# A Nanobody Against an HxlR Family Regulator

A helical lysine stood out in this site on the DNA-binding HxlR family transcriptional regulator of *Methanococcus maripaludis*, because both CDR1 and CDR3 of the starting nanobody converged on it. All structures and binding effects described here were predicted by computation, and none was measured in a laboratory.

Target sequence: MILKILSKKHVKEILKTIESHKSIYYGQLKKETGLNSGNLSKLLNELLDFGFITKEEVPTDTKIINVYYDLTEKGKEALKVYEIIDRLS

Starting nanobody: QVQLQESGGGLVQAGGSLRLSCAASGYTDDIDVMAWYRQAPGKEREFVAAIYFDGSINYADSVKGRFTISRDNAKNTVYLQMNSLKPEDTAVYYCAAIEFLEYGDETYWGQGTQVTVSS

Numbering runs sequentially along each chain, without an antibody scheme. The lysine, target Lys30, formed a salt bridge with binder Asp32. Nearby, binder Phe100 lay against target Tyr25, Tyr26 and Ile64, while CDR2 hydrogen-bonded to a target strand. Each mutant was compared with the best design so far, called the baseline, and only improvements were carried forward.

## D30N

With D30N in CDR1, the nanobody was predicted to bind about as well as before. Both residues hydrogen-bonded to target Lys30 and Ser37 through their backbone, which may explain why removing the charge mattered little.

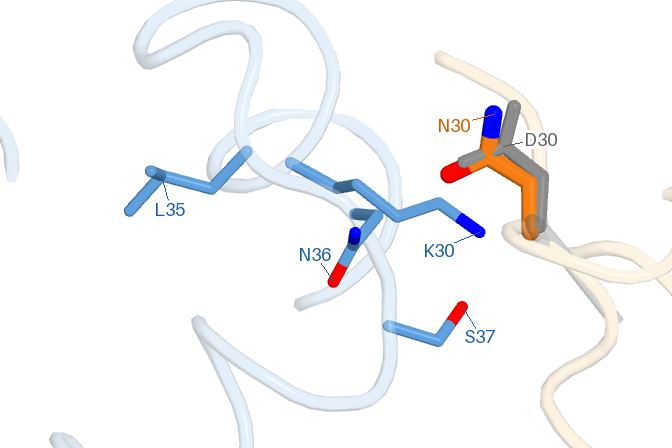
D30N near target Lys30 and Ser37, with the old side chain gray, the new one orange and target residues blue. Throughout, dashed lines are the polar contacts of just the one model drawn; the description keeps to bonds found in a majority of the models.

## I57T and L101G

The I57T and L101G mutant was predicted to bind worse. Binder position 57 made no stable contact either way. In CDR3, Leu101 had grazed target Tyr25, Gly27 and Gln28, and glycine no longer reached Gln28. Glycine may also have loosened the loop, although neither replacement was tested alone.

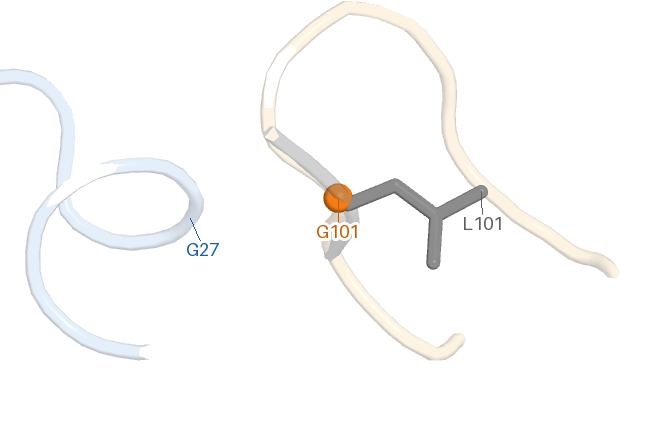
L101G beside target Gly27.

## D32L

D32L was predicted to bind far more weakly, and no reliable complex emerged. Besides pairing with target Lys30, binder Asp32 had hydrogen-bonded to target Tyr26 and Ser37. Leucine is similar in size but offers neither charge nor side-chain hydrogen bonds, which probably left this polar patch unsatisfied.

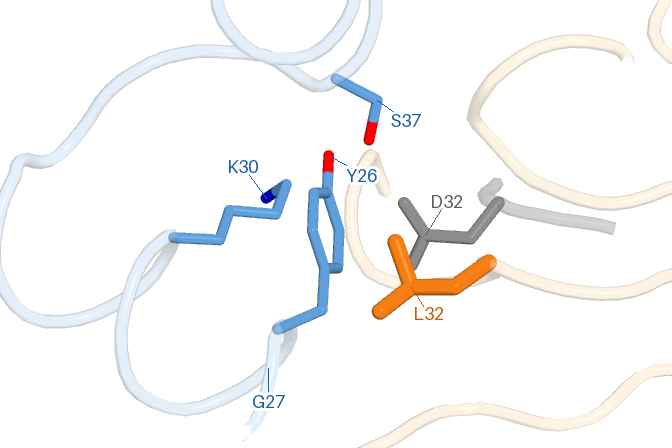
D32L among target Tyr26, Lys30 and Ser37.

## D54Y, L101G and E102D

Combining D54Y, L101G and E102D gave a mutant predicted to bind worse. In CDR2, Asp54 lost its salt bridge to target Lys55, while the new tyrosine met target Val67 and bonded to the Ile65 backbone. Binder Gly101 made only light contact, and Asp102 still rested on target Gln28 and Lys31. Binder Val33 and Tyr37 also lost contacts, so the cost may have been spread across the interface.

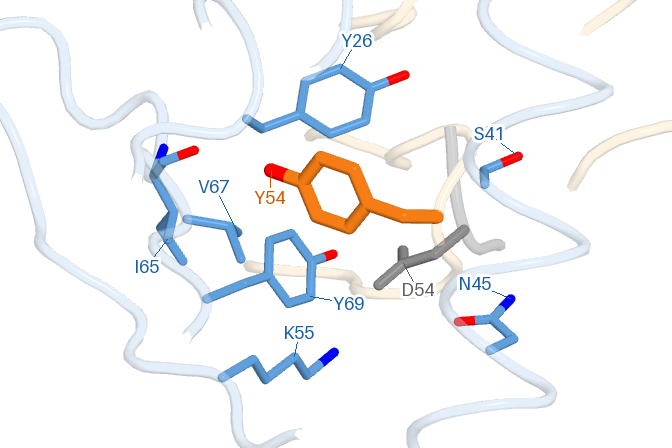
D54Y with target Lys55, Ile65 and Val67.

## Y103H and G104V

Y103H with G104V was predicted to bind more weakly. Binder Tyr103 had brushed target Gln28, and the Gly104 backbone had bonded to target Tyr25. Neither new residue held a contact, although binder Asp105 picked up a bond to that tyrosine. Branched valine may have resisted a backbone shape available to glycine.

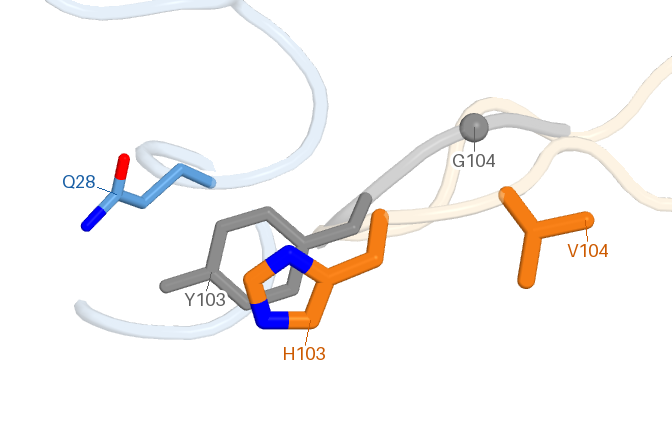
G104V and Y103H with target Gln28.

## D30S and Y52W

The mutant carrying D30S and Y52W was predicted to bind much worse and could not be placed confidently. Binder Tyr52 had lain against target Ile65 and bonded to its backbone, whereas Asp30 had used only its own main chain. Bulkier tryptophan, lacking the hydroxyl, was a plausible but unproven cause.

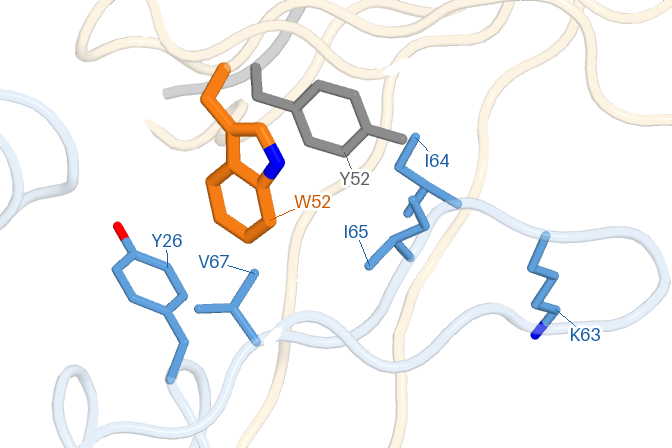
Y52W beside target Lys63, Ile64 and Ile65.

## E102H

E102H left predicted binding essentially unchanged. Histidine preserved the CDR3 packing against target Gln28 and Lys31 and removed a negative charge near target Glu32. That relief may have been minor, or offset as the bond to target Tyr25 shifted from binder Gly104 to Asp105.

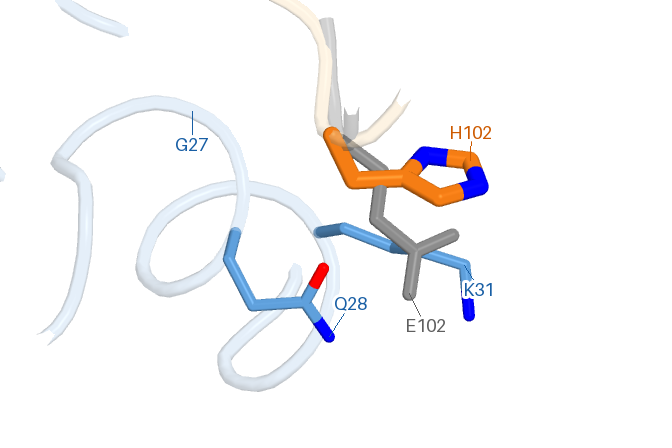
E102H next to target Gln28 and Lys31.

## D30N, L101I and D105E

With D30N, L101I and D105E, the nanobody was predicted to bind better, and it became the baseline. Binder Asn30 kept its backbone bonds, and now also met target Asn36 and bonded to the Ser37 backbone. Binder Ile101 touched as lightly as leucine had. The longer Glu105 skimmed target Tyr25, Thr60, Thr62, Ile64 and Asn66, where aspartate had made no lasting contact. Since D30N alone had been neutral, the gain presumably needed at least one CDR3 replacement.

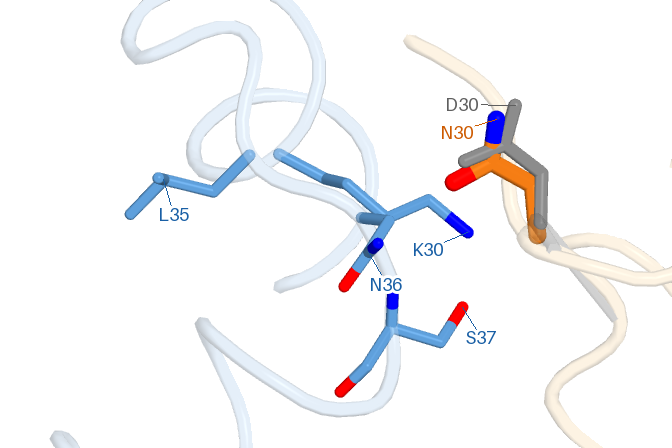
D30N with target Lys30, Asn36 and Ser37.

## F53Y, F100R and Y103P

The F53Y, F100R and Y103P mutant was predicted to bind far worse. Binder Arg100 found hydrogen bonds to target Gly27 and Asn66 but gave up the ring's packing against Tyr26 and Ile64. Binder position 53 moved from target Ser37 and Gly38 to Tyr26, Val67 and Tyr69, and binder Pro103 held no contact. The new polar bonds may have been a poor exchange for aromatic packing, though proline could also have strained CDR3.

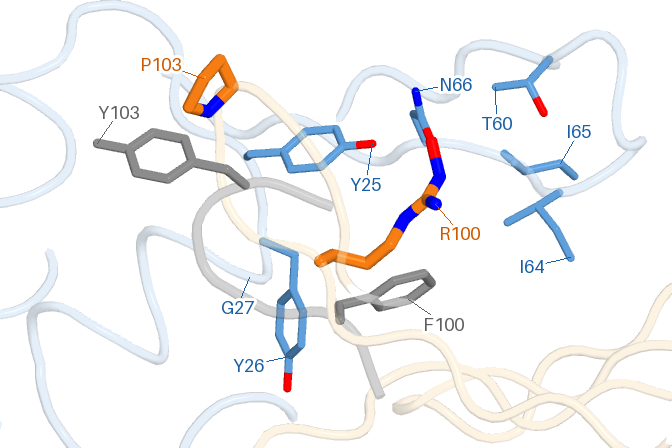
F100R and Y103P with target Tyr25, Tyr26, Ile64 and Asn66.

## D32A, A35I and F53W

Together, D32A, A35I and F53W produced a mutant predicted to bind much more weakly, with no dependable binding mode. Alanine removed the carboxylate that had engaged target Lys30, echoing D32L. The other replacements added bulk near target Ile64 and Gly38, so crowding may have contributed.

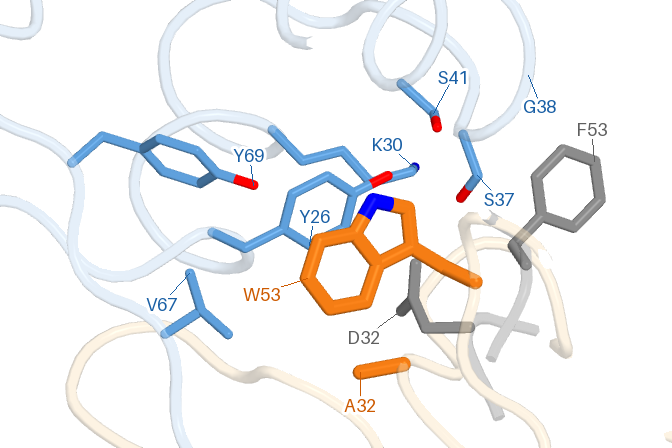
F53W and D32A near target Tyr26, Lys30, Ser37 and Gly38.

## E99D and E106K

The E99D and E106K mutant was predicted to bind more tightly, and both replacements joined the baseline. Binder Glu99 had only grazed target Lys30, but the shorter Asp99 formed a salt bridge with it. Binder Ile31 gained a backbone bond to target Ser37, while binder Asn30 lost its added contacts. The bridge was the likeliest explanation, although binder Lys106, which made no steady contact, could have helped indirectly.

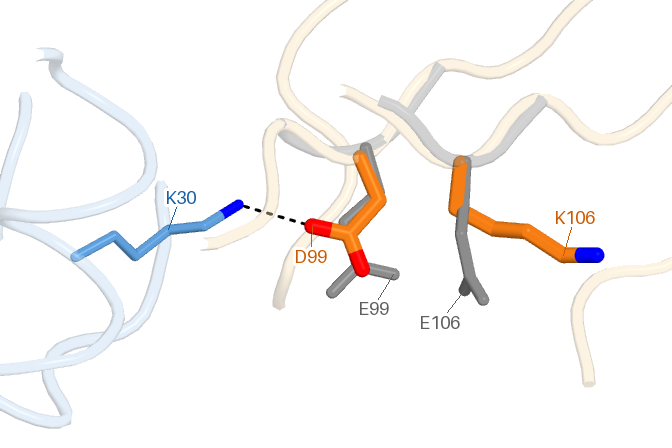
E99D and E106K with target Lys30.

## D32Y, N58L and F100V

After D32Y, N58L and F100V, the nanobody was predicted to bind far worse, and its placement became uncertain. The binder lost both the Asp32 charge facing target Lys30 and the Phe100 ring, either of which might account for the result. Binder Asn58 had by then only brushed target Lys63 and Ile65.

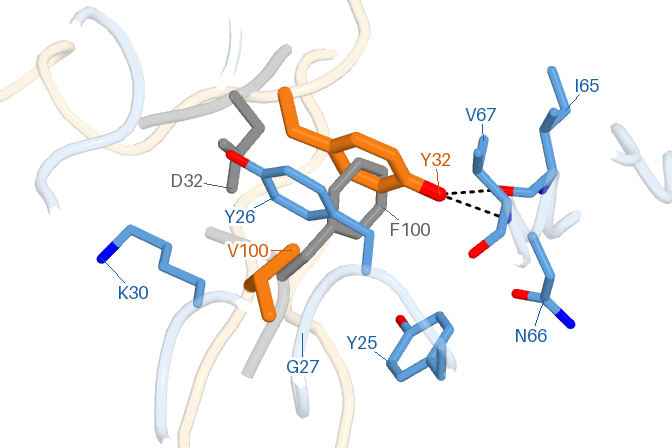
F100V and D32Y among target Tyr25, Tyr26 and Lys30.

## F53I

F53I was predicted to bind better and was carried forward. In CDR2, isoleucine kept phenylalanine's packing against target Ser37 and Gly38 and extended it to Ser41. A compact, branched side chain apparently fitted these small helical residues better than a flat ring.

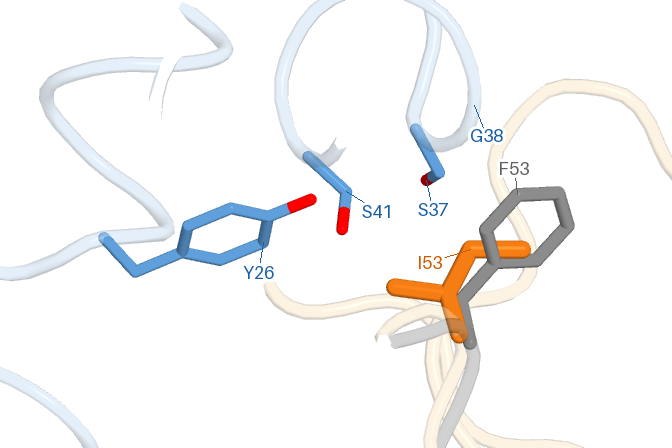
F53I against target Ser37, Gly38 and Ser41.

## G104M

The G104M mutant was predicted to bind far more weakly. Binder Gly104 had bonded to target Tyr25 through its backbone, whereas methionine scarcely touched it. Binder Glu102 also rearranged, gaining backbone bonds to target Gly27 and Gln28 and a salt bridge to Lys31. As with valine, adding a side chain may have distorted the loop, at a cost the new bonds did not repay.

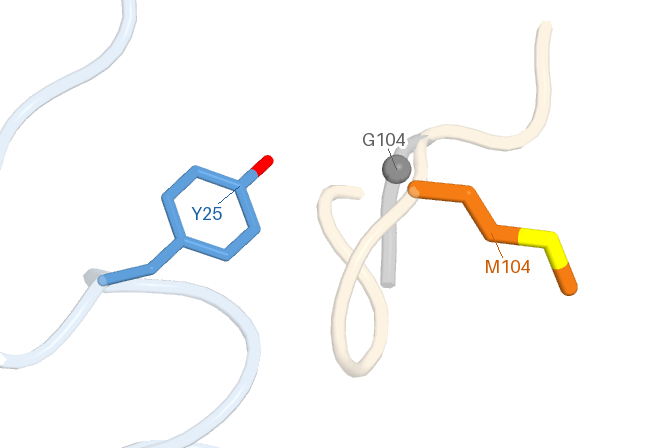
G104M beside target Tyr25.

## I53F and E102D

Pairing I53F with E102D gave a mutant predicted to bind much worse. The restored phenylalanine only skimmed target Ser37 and Ser41, so undoing F53I probably explained part of the loss. Binder Asp102 gained a salt bridge to target Lys31 and a backbone bond to Gln28, which left the size of the drop unexplained.

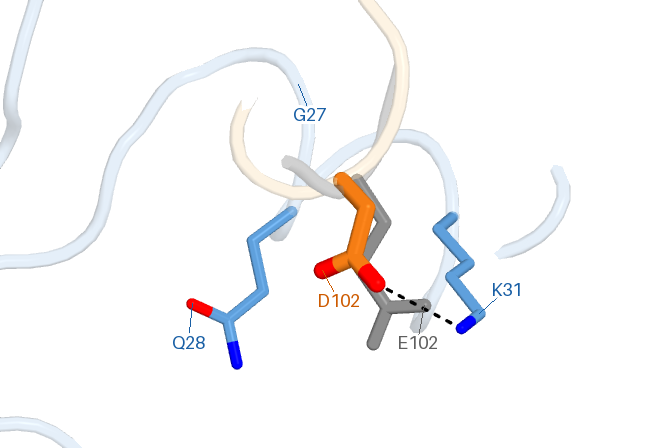
E102D near target Gly27, Gln28 and Lys31.

## N30L

N30L was predicted to bind worse. Leucine lost the backbone bonds to target Lys30 and Ser37, merely brushing Ser37 and Gly38, and neighbouring binder Asp29 shifted its contacts. Aspartate and asparagine had both supported those bonds, perhaps by favoring a CDR1 shape that leucine did not.

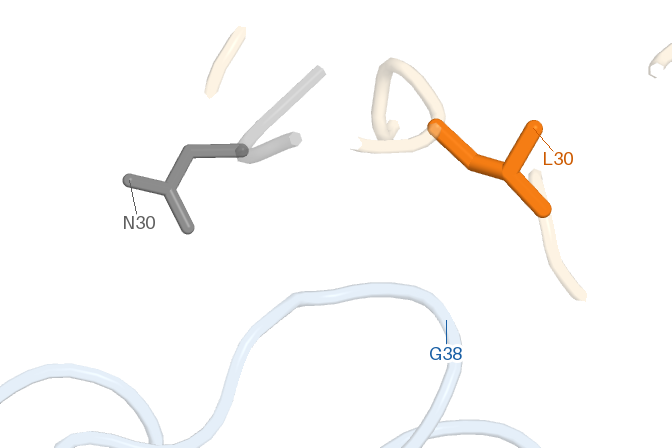
N30L near target Gly38, with the old binder superimposed on the new pose.

## I53F, I101G and E105P

With I53F, I101G and E105P, the nanobody was predicted to bind far more weakly. Binder Phe53 no longer packed against target Ser41. In CDR3, Gly101 kept its light contacts, Pro105 grazed only target Tyr25, and the Gly104 bond to that tyrosine disappeared. Altered loop flexibility may have compounded the reversion at position 53.

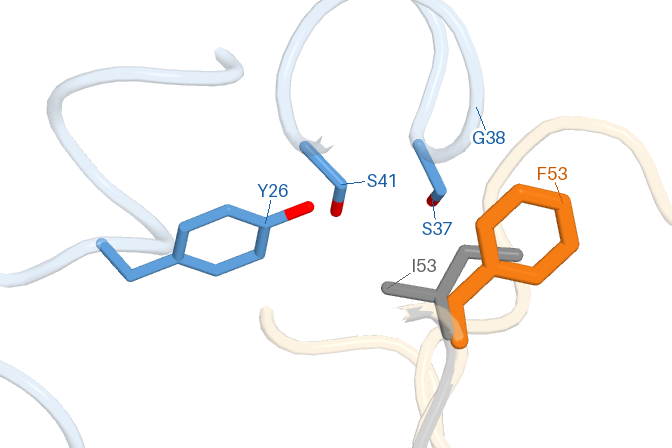
I53F with target Ser37, Gly38 and Ser41.

## What this target wanted from a binder

The best design was the baseline reached with F53I. It carried D30N, F53I, E99D, L101I, D105E and E106K, and was predicted to bind far better than the start, with a confidently modelled interface.

Final nanobody: QVQLQESGGGLVQAGGSLRLSCAASGYTDNIDVMAWYRQAPGKEREFVAAIYIDGSINYADSVKGRFTISRDNAKNTVYLQMNSLKPEDTAVYYCAAIDFIEYGEKTYWGQGTQVTVSS

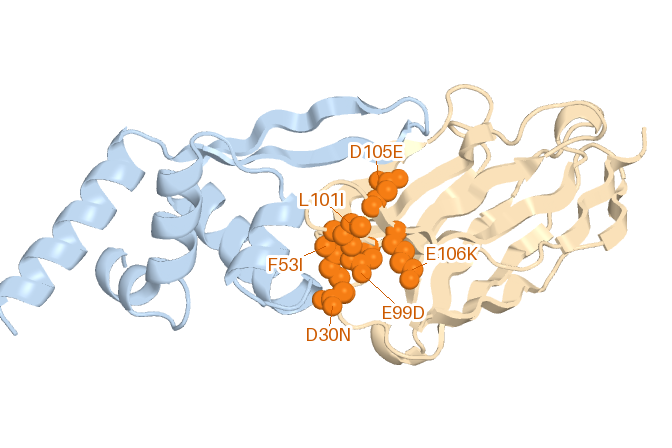
The final complex, with the target pale blue, the binder pale orange and side chains that differ from the start as orange spheres.

The predictions favored short acidic side chains around target Lys30: binder Asp32 most clearly, and probably Asp99. They also favored aspartate or asparagine at binder position 30, isoleucine at 53 against the target helix, and glycine at 104 beside target Tyr25. Binder Phe100 supplied aromatic packing, Tyr52 held the target strand, and Asp54 paired with target Lys55, although these were replaced only in combinations. Binder position 102 tolerated histidine.

The predictions disfavored removing the carboxylate at binder position 32, placing leucine at 30, returning a ring to 53, or adding bulk at 104. Every combination that introduced glycine or proline into CDR3 was also predicted to bind worse, and new salt bridges did not rescue mutants that had lost established packing or backbone bonds.